Minibinder mutations against ferrous iron transport protein A

The chemical problem at this site was to pair with an exposed strand while accommodating the mixture of greasy and charged side chains around it. The target was ferrous iron transport protein A from Micrococcales, and the binder was a 94-residue miniprotein. All structures and binding effects described here were predicted by computation, and none was measured.

Target sequence: MTLHESPVGASFRVTAVRLSAPAALRLSEMGIRLGTLAYVSQRAAFGGRVVAVAGSRFALDGGTAGLIDVEALAGRP

Starting binder sequence: MKEVEKKSNEKIYLFGSPESILEEIKKIIKKAEKLAKKTGEITLTFIFFFEDGNKKRVKFKAKESKKSQEKALKLLEKLIRKSEEKNRVELEVQ

In the starting model, the binder's first strand made backbone hydrogen bonds through Tyr13 and Phe15 to target Arg57, Ala59 and Asp61. The binder's first helix lay against target Ala44, Ala45 and Phe46. Each mutant was built from and compared with the template, meaning the best design up to that point.

Predicted binding after Glu24Leu and Lys82Ser was weaker. Binder Glu24, in the first helix, had rested against target Ala44 and Ala59 and hydrogen-bonded to the Ala45 backbone, whereas Lys82 had no lasting contact. Leucine cannot make that bond, but the mutant could not be placed on the target with confidence, so its contacts were unknown. The starting design remained the template.

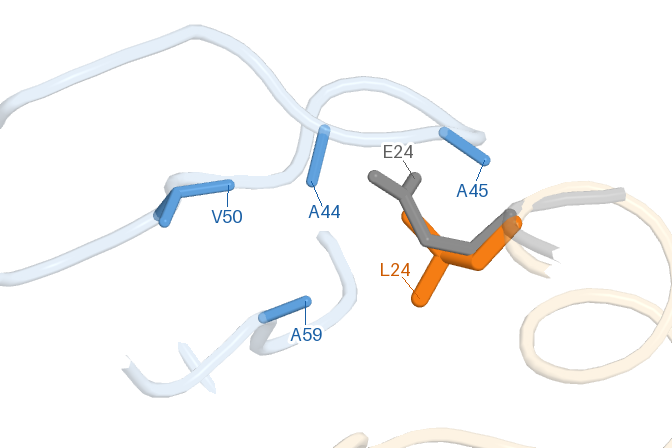
Glu24Leu laid onto the earlier pose near target Ala44, Ala45, Val50 and Ala59, with the old side chain gray, the new one orange and target residues blue. These views use one predicted model apiece and draw its polar contacts as dashes; the discussion ignores those that don't recur across predictions.

The binder was next changed by Glu5Lys and Thr43Ile, with no net effect on computed binding. Binder position 5, in the opening loop, and position 43, in the second strand, engaged the target neither before nor after, which probably explained the indifference. Neither mutation was kept.

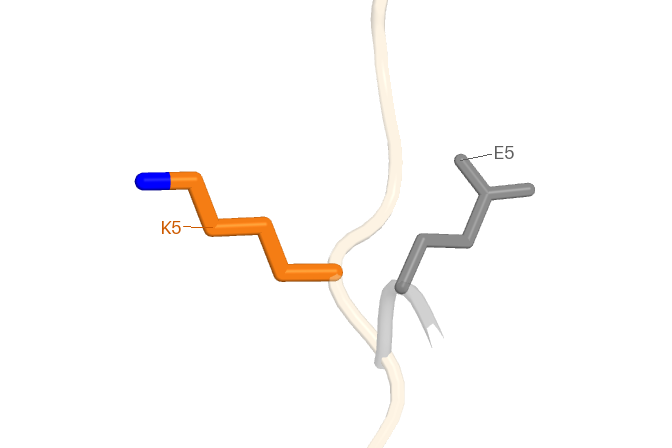
Glu5Lys, with the old binder laid onto the new pose and no target residue near enough to draw.

Between the template and the Phe15His, Glu23Met mutant, neither was clearly the better predicted binder. Binder Phe15 had nestled among target Ala23, Arg26, Leu27, Leu60 and Thr64. The smaller, more polar histidine gave up that packing but retained the backbone bonds to Ala59 and Asp61. In the first helix, Met23 added target Ala45 to the Phe46 contact that glutamate had made. That gain may have offset the loss, although the binder's Ser20 also lost its hydrogen bond to target Asp61. The template stood.

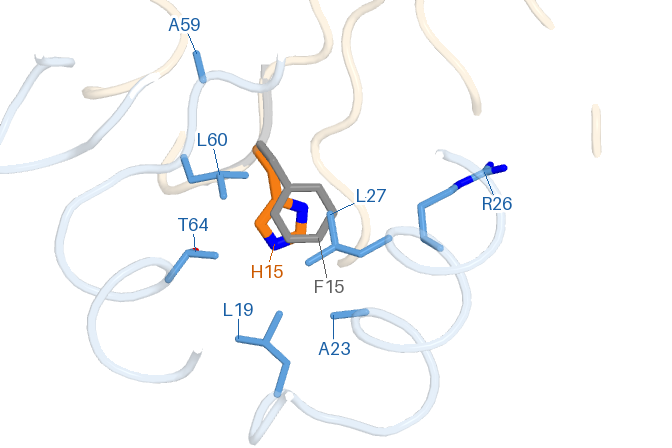
Phe15His among target Leu19, Ala23, Arg26, Leu27, Leu60 and Thr64.

Once Phe15Gln and Glu24Phe were introduced, the modelled interaction weakened. The binder exchanged a well-packed ring for a flexible amide at position 15, and a hydrogen-bonding carboxylate for a bulky ring at position 24. No reliable pose emerged, so either mutation could have been responsible, and both were dropped.

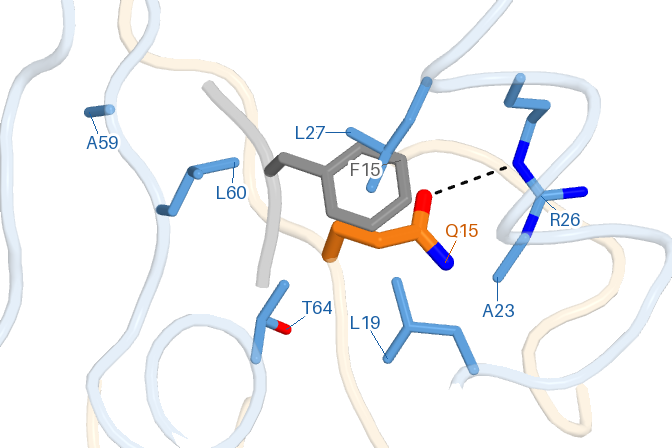
Phe15Gln with target Ala23, Arg26, Leu27, Leu60 and Thr64.

The Tyr13Thr and Lys61Asp pair seemed to help predicted binding. Binder Tyr13 had reached target Met30, Ser56 and Phe58. Threonine retained the Phe58 contact and the backbone bonds to Arg57 and Ala59. Its branched side chain favors strands and may have steadied the pairing, but binder position 61, away from the interface in the third strand, could also have contributed. This mutant became the template.

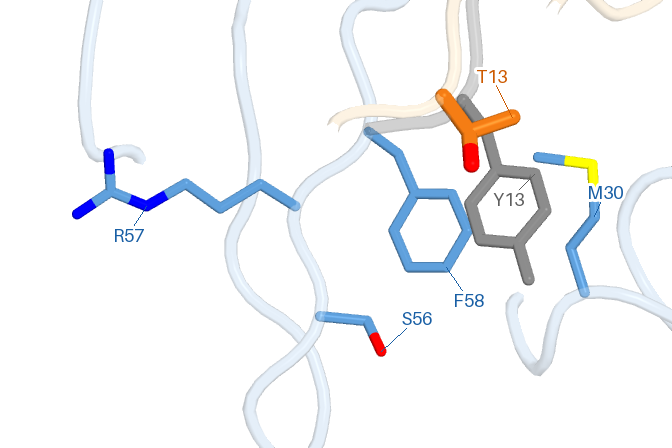
Tyr13Thr beside target Met30, Ser56, Arg57 and Phe58.

The modelled interface after Glu85Lys and Arg88Pro was plausibly as stable as before. Binder loop position 85 had no persistent contact with either charge, and position 88, in the fourth strand, only grazed target Met30 as arginine or proline. There was apparently little to lose at this stage, and the template was unchanged.

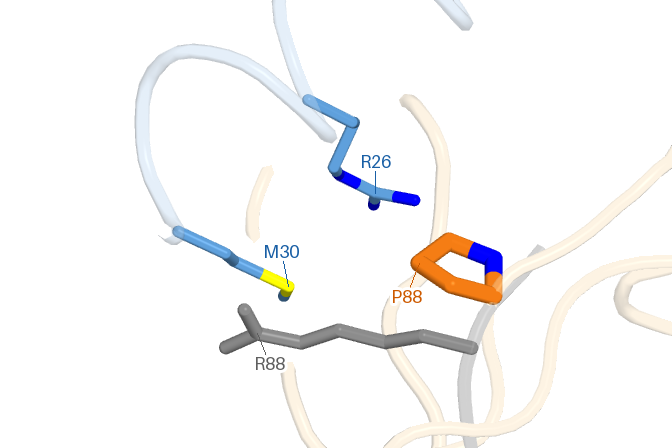
Arg88Pro near target Arg26 and Met30.

Binding after Val4Ile and Asn87Ser was predicted to be stronger. Binder position 4, in the opening loop, stayed clear of the target. In the fourth strand, serine gave up the faint contact of Asn87 with target Arg26, and binder Glu24 also lost its packing against target Ala44. These contacts did not explain the gain. Both mutations entered the template.

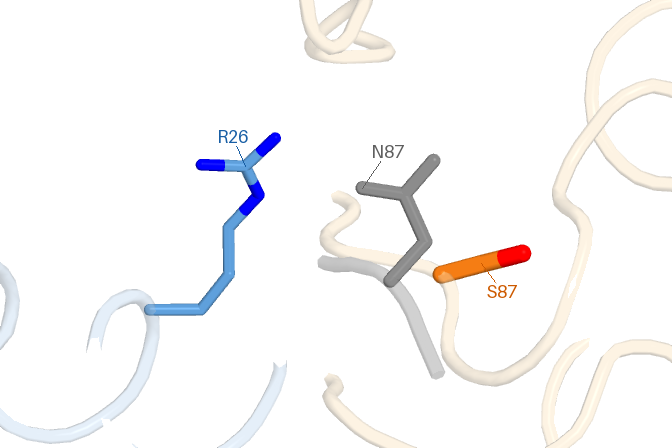
Asn87Ser near target Arg26.

Changing the binder by Glu5Lys and Lys27Asp enhanced computed binding. Position 5 again stayed off the target, and in the first helix Asp27 lost the slight touch that lysine had made on target Ala45. Elsewhere, binder Glu3 gained a backbone hydrogen bond to target Gln42, while binder Lys86 lost a salt bridge with target Asp61 and gained a backbone hydrogen bond to Arg26. The benefit thus looked indirect. The earlier neutral result involving Glu5Lys hinted at Lys27Asp as the cause, though neither was tested alone. Both were carried forward.

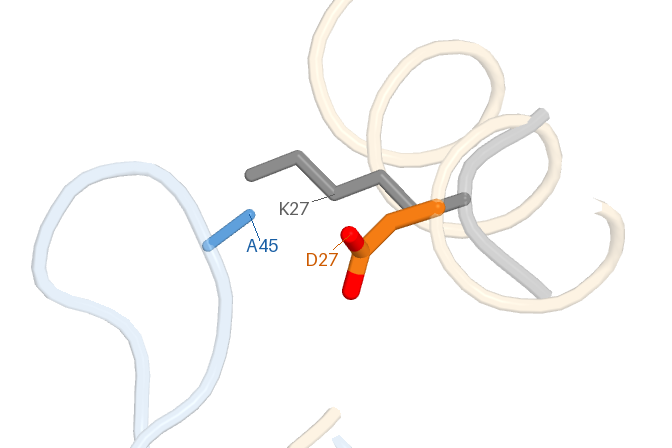
Lys27Asp near target Ala45.

Of the template and the Met1Ser, Leu76Met mutant, the template was the better predicted binder. Binder Met1 had brushed target Gln42, Arg43 and Ala59, whereas the shorter serine reached only Gln42, and the bond from binder Glu3 to Gln42 disappeared. The opening loop may have loosened, though an internal effect of position 76, in the second helix and off the interface, was also possible. Neither mutation was kept.

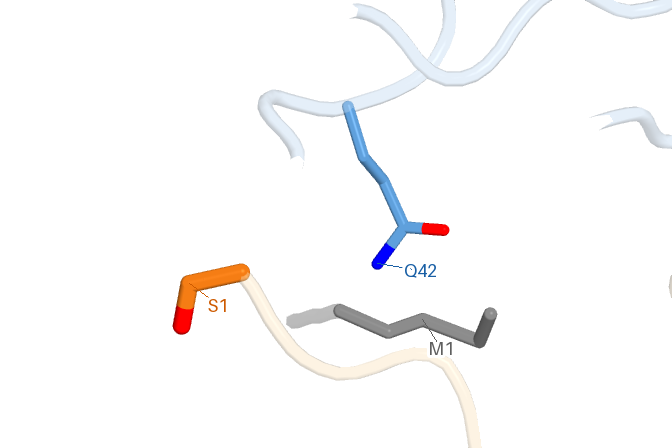
Met1Ser near target Gln42, with the old binder laid onto the new pose.

Once Asn9Gly and Glu24Leu were introduced, the predicted interaction weakened sharply. Binder Leu24 still touched target Ala45 but lacked glutamate's contact with Ala44 and its hydrogen bond to the Ala45 backbone, so this spot seemed poorly suited to a purely greasy side chain. Position 9 made no contact, although glycine may have slackened the opening loop, where binder Glu3 lost its bond to target Gln42. The mutant was discarded.

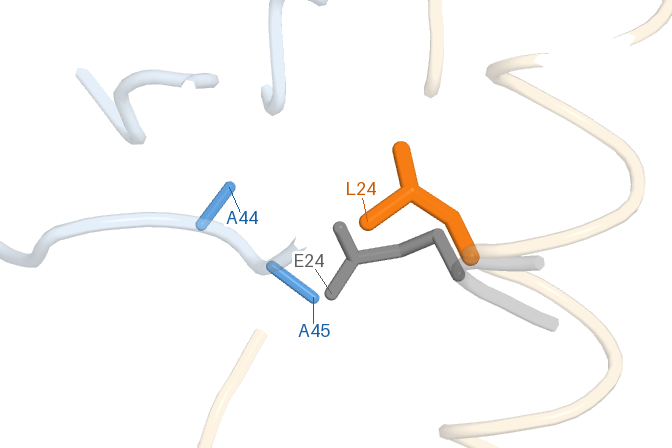
Glu24Leu against target Ala44 and Ala45.

The Lys2Val and Lys11Glu changes seemed to hurt computed binding. Binder Lys2 had skimmed target Gln42 and Arg43, and valine instead skimmed Gln42, Val50 and Ala59. On the first strand, Glu11 might have been expected to attract target Arg57, but it remained as marginal a contact as lysine. Binder Glu3 again lost its bond to Gln42, perhaps reflecting a shifted loop. The template stayed.

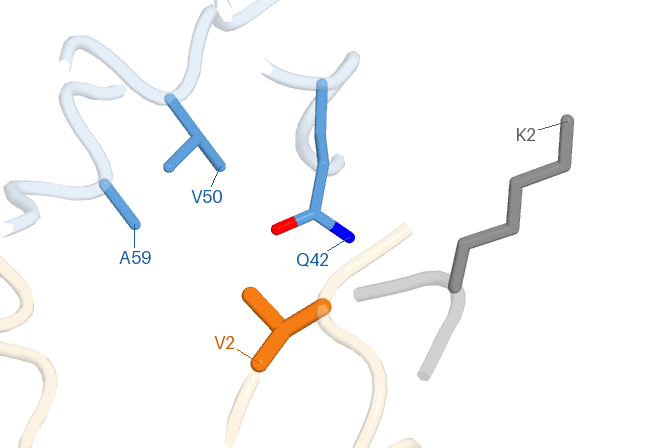
Lys2Val near target Gln42, Val50 and Ala59, with the old binder laid onto the new pose.

The modelled interface after Ser20Gly and Glu24Leu was plausibly less stable. Binder Ser20, in the first helix, had both touched and hydrogen-bonded to target Asp61, which glycine hardly reached. Leu24 lay against target Ala59 and Asp61 instead of Ala44 and Ala45, and binder Glu85 lost a hydrogen bond to the target's own Ser20. New packing by binder Thr13 on target Met30 and binder Lys86 on target Ala23 evidently did not compensate, and the pair was dropped.

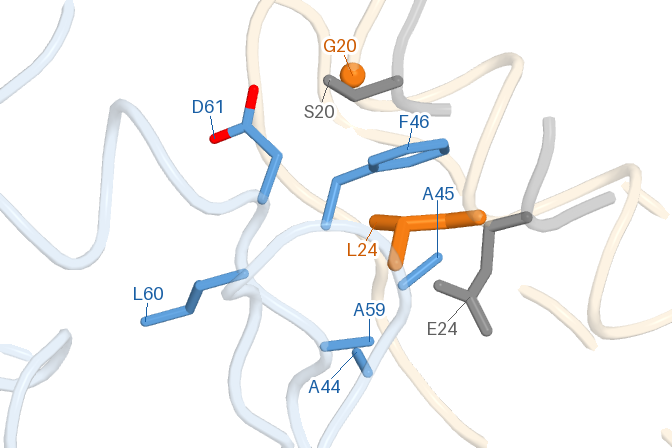
Glu24Leu and Ser20Gly near target Ala44, Ala45, Phe46, Ala59 and Asp61.

Predicted binding after Ser20Gly and Ser83Lys was weaker. Binder loop position 83 made no contact either way, while Gly20 again had little hold on target Asp61. New packing elsewhere, on target Met30, Ala45 and Leu19, did not rescue the mutant. With Glu24 intact this time, suspicion fell on glycine, which offers no side chain and tends to destabilize helices. The template was retained.

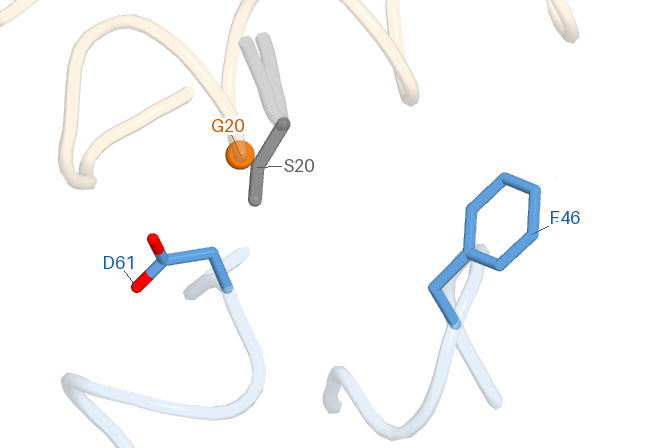
Ser20Gly near target Phe46 and Asp61.

The binder was then changed by Glu3Asp and Ser20Ile, with essentially no net effect on predicted binding. Binder Asp3 lost the backbone bond to target Gln42 and only brushed Gln42 and Arg57. Ile20 could not hydrogen-bond through its side chain but leaned against target Phe46 and Asp61, suggesting that packing could substitute for serine's hydroxyl. Binder Glu24 also traded its bond to target Ala45 for contact with Phe46, so none of these hydrogen bonds appeared indispensable. The mutations were not adopted.

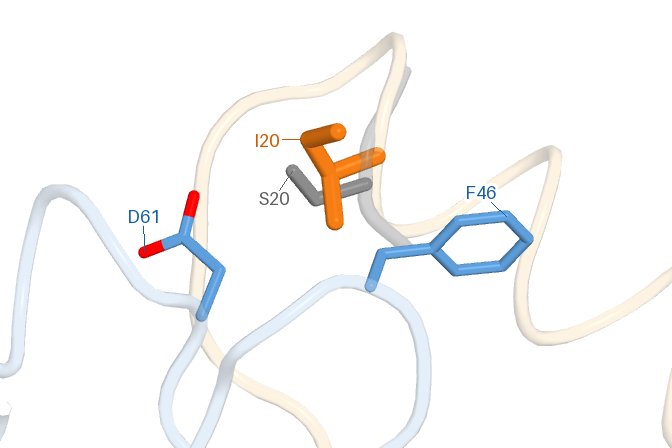
Ser20Ile against target Phe46 and Asp61.

Of the template and the Ala36Ser, Lys86Leu mutant, the template was by far the better predicted binder. Position 36, in the binder's first helix, was off the interface. Binder Lys86, in the loop before the fourth strand, had made a backbone hydrogen bond to target Arg26 and a hydrogen bond to Thr64, and leucine made neither. Binder Ser17 also lost a bond to target Asp61, Glu85 its bond to target Ser20, and Arg88 its packing against target Met30. The lysine may have anchored this whole flank, and the template stood.

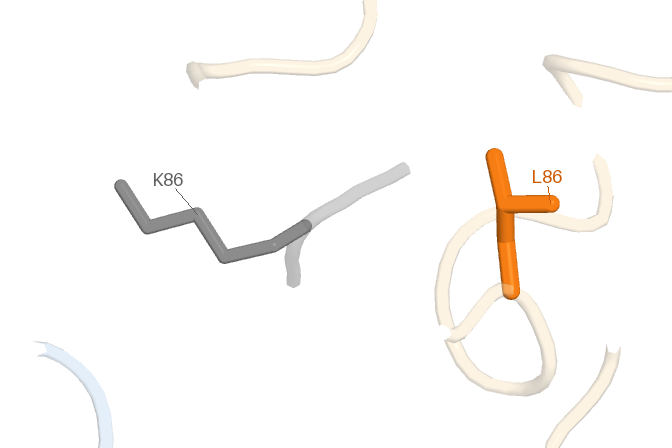
Lys86Leu, with the old binder laid onto the new pose and no target residue within drawing range.

Once Ser17Asn and Glu85Thr were introduced, the computed interaction weakened. Asn17, in the loop after the binder's first strand, preserved serine's bonds to target Asp61, but the shorter Thr85 lost glutamate's bond to target Ser20. Position 85 had tolerated lysine before that bond existed, so its role may have changed with the template. Binder Glu3 and Ser20 also lost their bonds to target Gln42 and Asp61, despite added packing elsewhere, which left the cause uncertain. Neither mutation was kept.

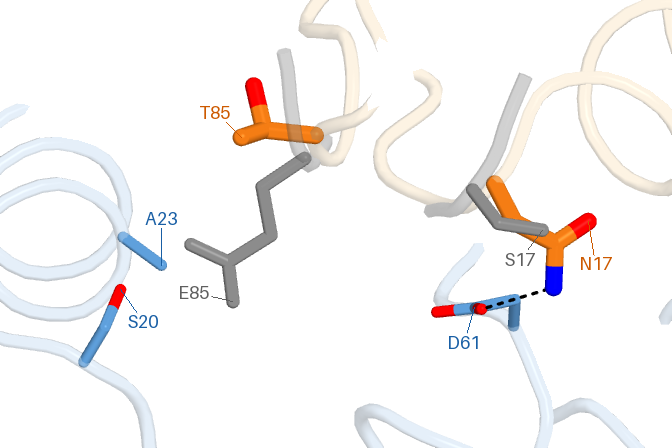
Ser17Asn and Glu85Thr near target Ser20, Ala23 and Asp61.

The Glu23His and Lys86Glu pair seemed to hurt predicted binding severely. Binder His23 lay against target Phe46 as glutamate had, but Glu86 lost the lysine's bonds to target Arg26 and Thr64. A carboxylate near target Asp61 may also have been repelled. Hydrogen bonds from binder Glu3, Ser17 and Glu85 were lost too, and the mutant was set aside.

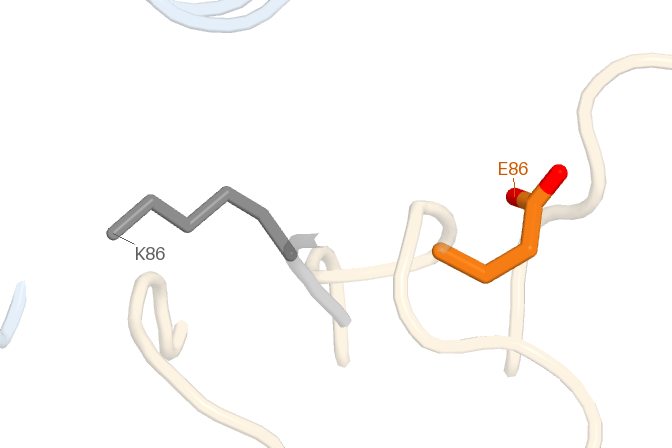
Lys86Glu, with the old binder laid onto the new pose and no target residue close enough to appear.

The modelled interface after Leu35Ile and Lys86Leu was plausibly far less stable. Position 35, in the binder's first helix, never engaged the target, and Leu86 merely grazed target Arg26. Binder Ser17 and Glu85 again lost bonds, while Asp27 gained packing against target Ala45. Similar damage with different partner mutations pointed strongly to the loss of Lys86. The template was retained.

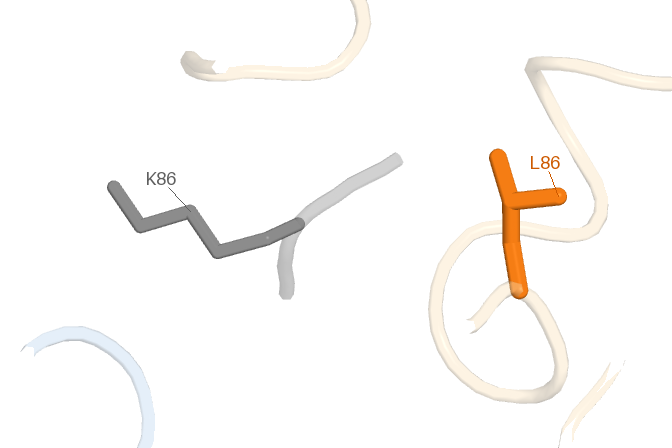
Lys86Leu, with the old binder laid onto the new pose and no target residue near enough to show.

The best design was therefore the template carrying Val4Ile, Glu5Lys, Tyr13Thr, Lys27Asp, Lys61Asp and Asn87Ser. It was predicted to bind far better than the starting design, with a confidently modelled interface.

Final binder sequence: MKEIKKKSNEKITLFGSPESILEEIKDIIKKAEKLAKKTGEITLTFIFFFEDGNKKRVKFDAKESKKSQEKALKLLEKLIRKSEEKSRVELEVQ

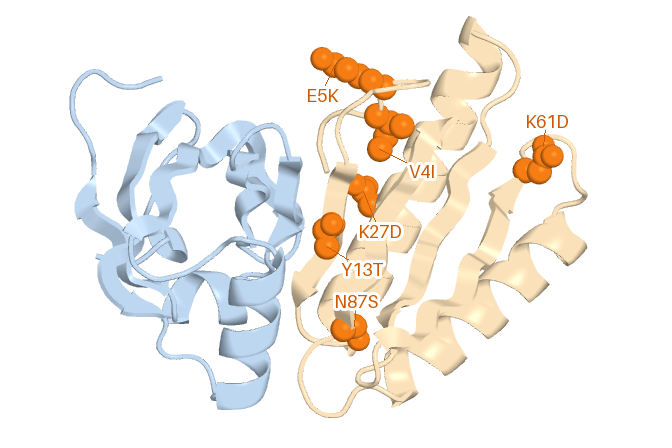
The whole final complex, with the target pale blue, the binder pale orange and side chains that differ from the start as orange spheres.

The predictions favored a binder that paired its strand with target Arg57, Ala59 and Asp61. Threonine sufficed at binder position 13, and phenylalanine at 15 filled the patch around target Leu27, Met30 and Leu60, although histidine was tolerated alongside Met23. Salt bridges from binder Glu10 to target Arg57 and from binder Glu51 to target Arg26 flanked this core but were never tested.

Around that core, the predictions most strongly favored lysine at binder position 86, by target Arg26 and Thr64, and glutamate at 24, by target Ala44 and Ala45. They also favored a hydrogen-bonding residue such as Ser17 beside target Asp61, a side chain at binder position 20 able to bond or pack there, and, less certainly, Glu85 facing target Ser20. The binder substitutions to avoid were leucine or glutamate at 86, leucine or phenylalanine at 24, and glycine at 20, bearing in mind that each was tested only alongside another mutation.